Researcher: The target is a Zn-ribbon domain-containing OB-fold protein from Alphaproteobacteria: MVPAPDVEERKAYDEALMEGRLLVRHCNACDAHHHYPRSYCPFCGSGDTDWTVAAGTGHVYTLTRWRQRDKVVVAAYVTLPEGPSVLSLIVGDDAQGLTIGDEVRLAATQGSGSMPSFACTNGEQDRLS

The starting minibinder is: RRFFANLSKEEMKKLLKRNLKEQGLFEVLEIDEEDEDEFVEQFFETMYERIRRNPEDFAYILQ

The two are predicted to dock like this:
Amino acid sequence: MVPAPDVEERKAYDEALMEGRLLVRHCNACDAHHHYPRSYCPFCGSGDTDWTVAAGTGHVYTLTRWRQRDKVVVAAYVTLPEGPSVLSLIVGDDAQGLTIGDEVRLAATQGSGSMPSFACTNGEQDRLS
Amino acid sequence: RRFFANLSKEEMKKLLKRNLKEQGLFEVLEIDEEDEDEFVEQFFETMYERIRRNPEDFAYILQ
């Protein structure tokens, strides 16, 4: 039995994310990018798509906060330079101060799932003190 | 574009909920089923005015 294309694409996506690389799909027919690992372009239906490695930077399109037991978690859509807005968790000490439009980058530590984590770029310490 | 231009607010929230569920957000955040609609409403309200002005934003969010 040939595996379903979405299963293989998701596996590749998850493996790359665990290695610190965010994959997005580029459609050669309509030139759009999409985030979810699919074997077809959701905008035009073409099967002529390829993986590309996202830059790993983006900005907060929107975010919300949710109380989870003893902490407040930050969920966001992060807009990538490649086009897609990616559902993400915002992590790190500066996450609670994050606002719409702020710059973020793919966090160094990723969970075991398909949901990427991003961190604030403004939280980096000045190395030239 | 035309597809999203005719959607009601409630229809947009249903699409958002499906998107969040497909990506496992409710499981990752340990949001119980009875709280899912509250979370979706809260999250959707943060984006609604911009989506109304730029419907293509919602396409990139859902895909």

Modeller: Every structure and binding effect here is predicted, not measured.

Researcher: Do L16A, Q42K, F43N and R50K make this binder stickier?

Modeller: No, it is predicted to be less sticky. Binder Phe43 lies across target strand residues including Thr62, Ala75 and Tyr77, whereas asparagine reaches only Leu63. Both lysines lose their predecessors' hydrogen bonds, and binder Ala16 leaves target Tyr77, so several losses probably contribute.

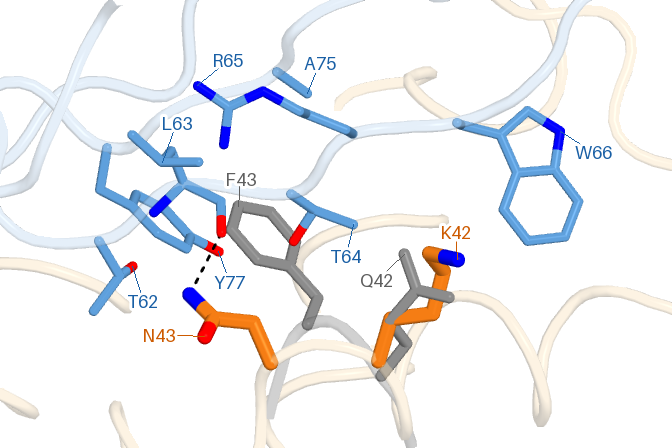
F43N and Q42K near target Leu63, Thr64 and Trp66, with old side chains gray, new ones orange and target residues blue. The close-ups each come from a single predicted structure, whose polar contacts are dashed; the discussion ignores those that don't recur across predictions.

Researcher: Would D57E, Y60N and Q63H tighten or loosen the grip?

Modeller: Tighten it, by prediction, making this the parent sequence. Glutamate keeps the hydrogen bond to target Tyr61, asparagine the backbone pairing with Ser85, and histidine that with His35 and Tyr36. Asparagine touches less of the target than tyrosine, so the contacts don't explain the gain.

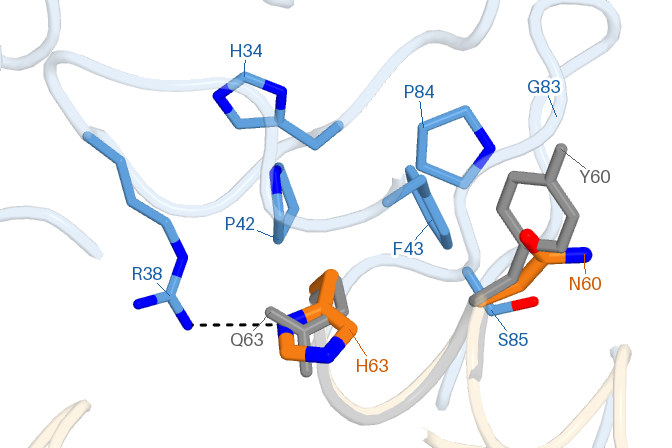
Q63H and Y60N near target Pro42, Phe43, Pro84 and Ser85.

Researcher: Would L29F, E38K, T46A and E57Y mature affinity?

Modeller: No, predicted affinity erodes sharply. Phenylalanine reaches more hydrophobic surface, but alanine and tyrosine give up side-chain hydrogen bonds to target Thr62 and Tyr61, which may outweigh that.

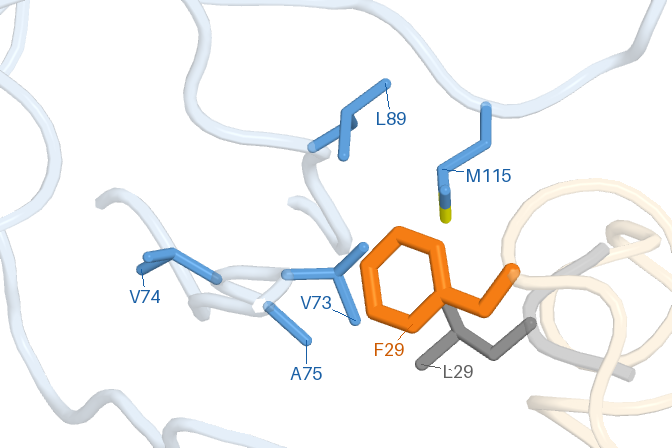
L29F near target Val73, Leu89 and Met115.

Researcher: Which binds more tightly, the parent sequence or a design with Q23L, I31W and I61N?

Modeller: The parent sequence, by a wide predicted margin. Leucine gains backbone bonds to target Ser114 and Met115, and tryptophan bonds to Gln68, but the binder shifts. Its position 23 leaves target Tyr36, and polar Asn61 loses isoleucine's contact with target Tyr61.

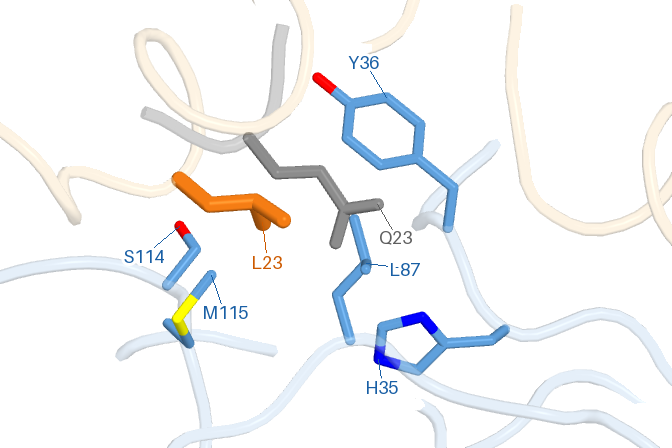
Q23L near target Tyr36, Ser114 and Met115.

Researcher: How would binding shift with Q23H, L25E, V28A and N60H?

Modeller: It is predicted to strengthen, and this becomes the parent sequence. Binder Glu25 adds a hydrogen bond to target Tyr36 while still touching Leu87 and Met115, plausibly suiting a polar edge beside a hydrophobic patch. Alanine also meets target Met115, and each histidine sheds a contact. No substitution can take sole credit.

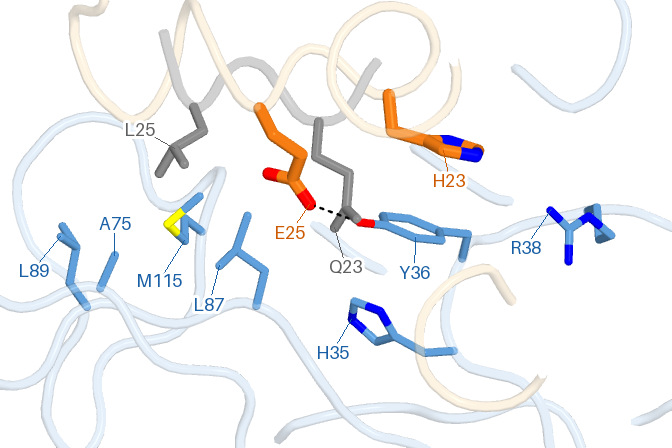
L25E and Q23H near target Tyr36, Leu87 and Met115.

Researcher: Do L20F, E25K, F39D and R50L make the binder stickier?

Modeller: No, far less sticky in the prediction, which finds no reliable placement. Possible causes include reversing the charge beside target Tyr36, putting a carboxylate against Trp66, and removing arginine's bond to the target's Tyr61 backbone.

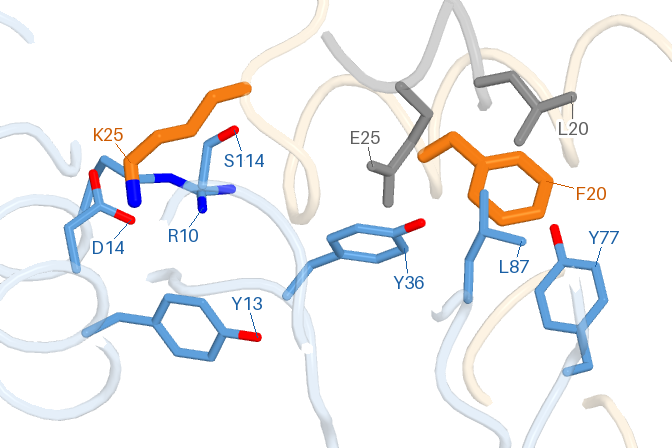
E25K and L20F overlaid on the parent's pose, near target Tyr36, Tyr77 and Leu87.

Researcher: Would L16N, E30Q, F39M and R50K tighten or loosen the grip?

Modeller: Loosen it greatly, the prediction says, leaving the bound arrangement uncertain. Binder Leu16 and Glu30 only graze the target, so suspicion falls on losing Phe39's ring against target Trp66 and binder Arg50's hydrogen bond.

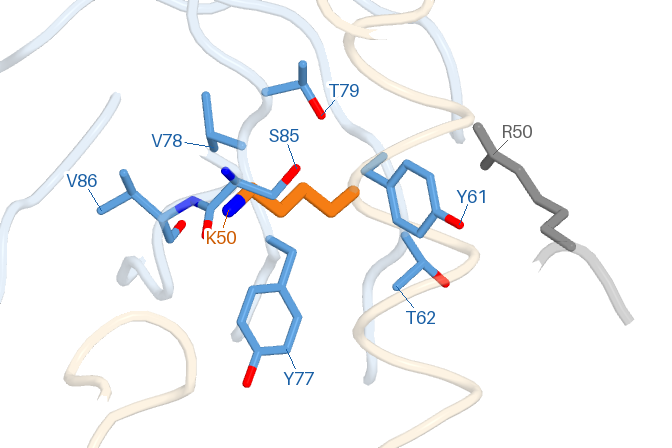
R50K overlaid on the parent's pose, near target Tyr61 and Thr62.

Researcher: Would E25Q, L29M, Q42E and F43S count as affinity-maturing?

Modeller: No, computed affinity falls steeply. The first two keep their hydrogen bonds. Serine bonds to target Thr64 but cannot cover phenylalanine's broad patch, and binder positions 42 and 46 lose their bonds to that strand.

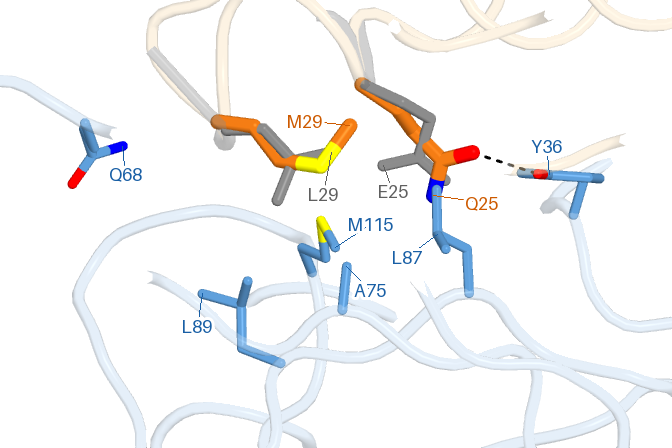
L29M and E25Q near target Tyr36, Gln68 and Met115.

Researcher: Between the parent sequence and a design with H23L, L29M, E38Y and Q42T, which binds more tightly?

Modeller: The prediction strongly favors the parent sequence. Leucine and methionine preserve their positions' contacts, but tyrosine and threonine both lose target Trp66. Threonine, perhaps too short, also misses the target's Arg65 backbone.

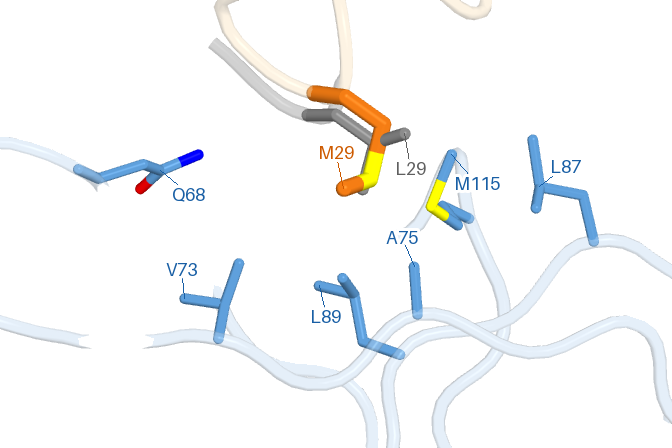
L29M near target Gln68, Ala75, Leu89 and Met115.

Researcher: How would binding shift with E38T, F43Q and E57T?

Modeller: It is expected to weaken greatly. Glutamine bonds to target Thr62, Thr64 and Ala75, yet that apparently cannot replace aromatic packing. Binder Gln42 also loses its hydrogen bonds, and Thr57 makes none to target Tyr61.

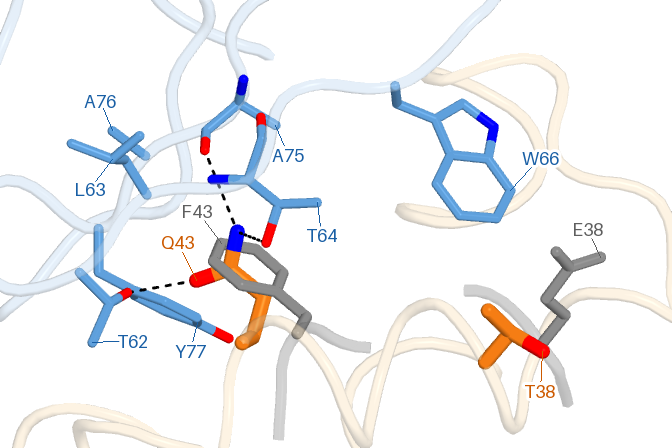
F43Q and E38T near target Thr62, Thr64 and Trp66.

Researcher: Do H23N, Q42R, F43M and H60R make it stickier?

Modeller: No, less sticky as modelled. Methionine retains much of phenylalanine's patch, possibly limiting the damage, but misses target Ala76 and Leu87. Binder Arg42 loses the bond to target Thr64, while binder Arg60 adds contact with target Gly83 and Pro84.

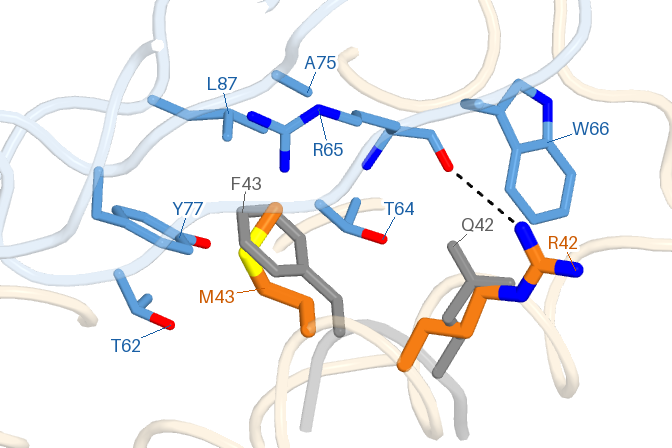
F43M and Q42R near target Thr64, Trp66 and Tyr77.

Researcher: Would L29F, R50Y and H60Y tighten or loosen the grip?

Modeller: The predicted grip is much looser. All three rings add contacts, but binder positions 50 and 42 lose their bonds to the target backbone at Tyr61 and Arg65. Extra bulk seems a poor exchange.

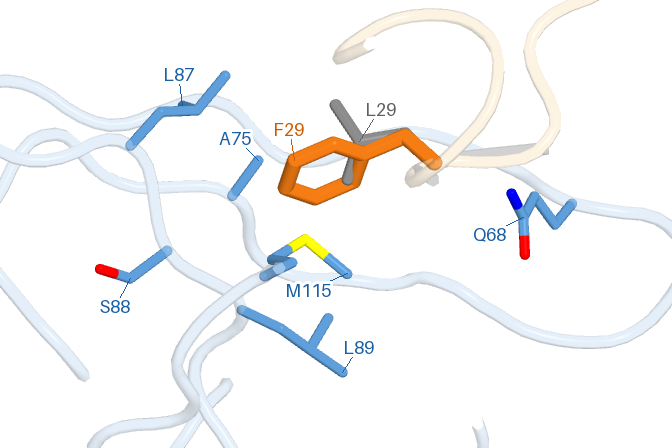
L29F near target Ala75, Leu87 and Leu89.

Researcher: Would L16H, E25Q and R50Y mature affinity?

Modeller: No, modelled affinity drops heavily, and no dependable complex emerges. Binder Leu16 is peripheral, and glutamine at 25 can still bond to target Tyr36, so replacing binder Arg50 is a plausible but unproven cause.

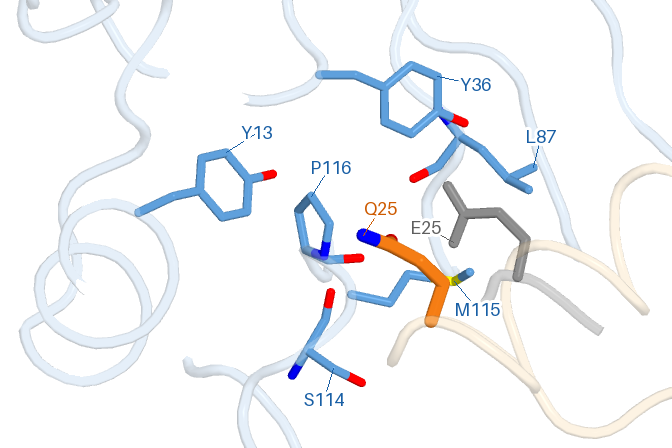
E25Q overlaid on the parent's pose, near target Tyr36, Leu87 and Met115.

Researcher: Which holds more tightly, a design with L16F, M47L, I61P and L62V, or the parent sequence?

Modeller: The parent sequence is predicted to, by far. Phenylalanine and leucine gain contacts with target tyrosines, and valine stays marginal. Proline, however, loses target Tyr61, and neighboring binder His60 no longer pairs with target Ser85, perhaps because proline constrains the backbone.

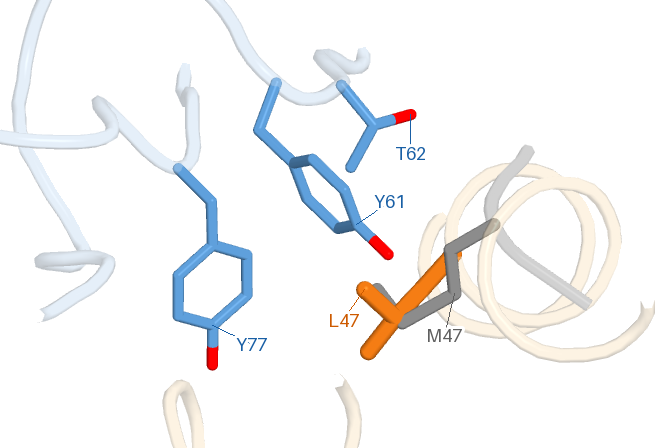
M47L near target Tyr61, Thr62 and Tyr77.

Researcher: How would binding respond to F4Y, H23N, F43M and E57D?

Modeller: It is predicted to weaken. Binder position 4 stays off the interface, and 23 and 57 keep their contacts. Methionine loses target Thr62, Ala76 and Leu87, suggesting that a flexible chain covers this surface less well than a ring.

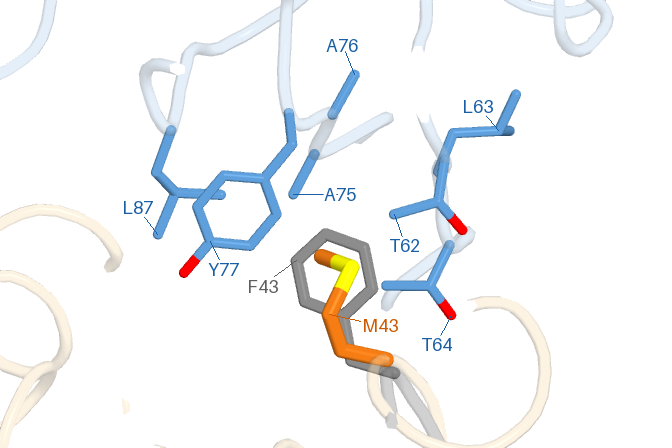
F43M near target Thr62, Ala75, Tyr77 and Leu87.

Researcher: Do L29H, R50L, I51V and L62F make the binder stickier?

Modeller: No, it is computed to be far less sticky, with no trustworthy placement. Histidine may be too polar for target Ala75, Leu89 and Met115, and leucine's side chain cannot supply arginine's hydrogen bond to target Tyr61.

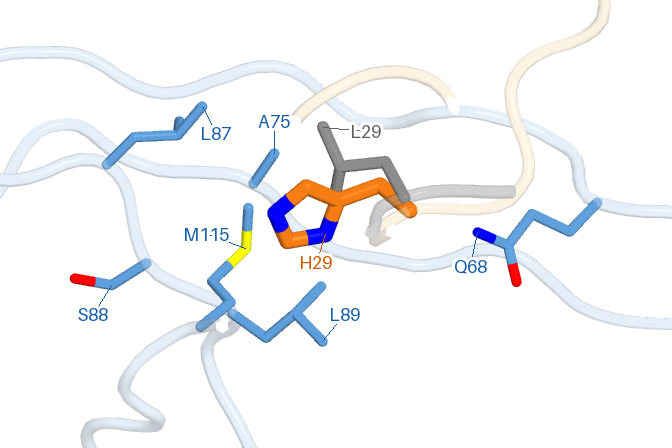
L29H overlaid on the parent's pose, near target Ala75, Leu89 and Met115.

Researcher: Would E25I, F43S and H63Q tighten or loosen the grip?

Modeller: Loosen it severely, by prediction. Glutamine keeps histidine's contacts, so the likelier causes are isoleucine losing the bond to target Tyr36 and serine trading a broad packed surface for a bond to target Thr64.

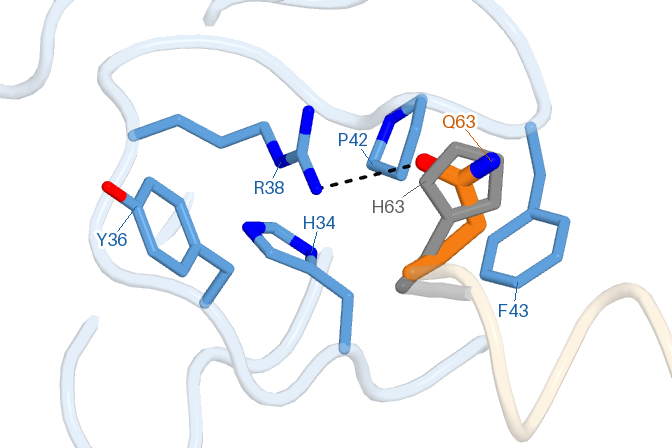
H63Q near target Tyr36, Arg38, Pro42 and Phe43.

Researcher: Which design comes out best overall?

Modeller: The predictions favor the one carrying Q23H, L25E, V28A, D57E, Y60H and Q63H relative to the start, and its interface is modelled with confidence: RRFFANLSKEEMKKLLKRNLKEHGEFEALEIDEEDEDEFVEQFFETMYERIRRNPEEFAHILH

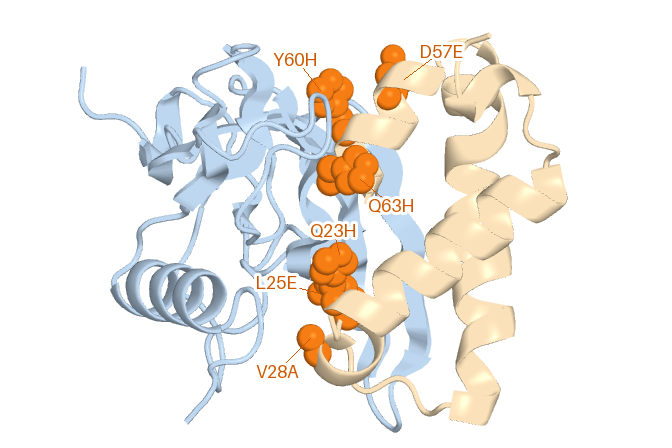
The final complex, target pale blue and binder pale orange, with side chains that differ from the start as orange spheres.

Researcher: What does this target want from a binder?

Modeller: Substitutions come in groups here, so individual roles are inferred. The predictions favor a hydrophobic center: binder Phe43 across the target's strands, binder Phe39 against target Trp66, and binder Leu29 against target Leu89 and Met115.

Around it they favor side chains that hydrogen-bond: binder Glu25, Gln42 and Thr46 to target Tyr36, Thr64 and Thr62 respectively, and binder Arg50 and Glu57 to target Tyr61. Binder positions 60 and 63 pair with the target through their backbones and accept several side chains, while hydrophobic Ile61 between them rests on target tyrosines.

The predictions disfavor designs with small or polar residues at binder position 43, proline at 61, or replacements for Arg50 or Gln42, as well as added bulk that costs existing hydrogen bonds.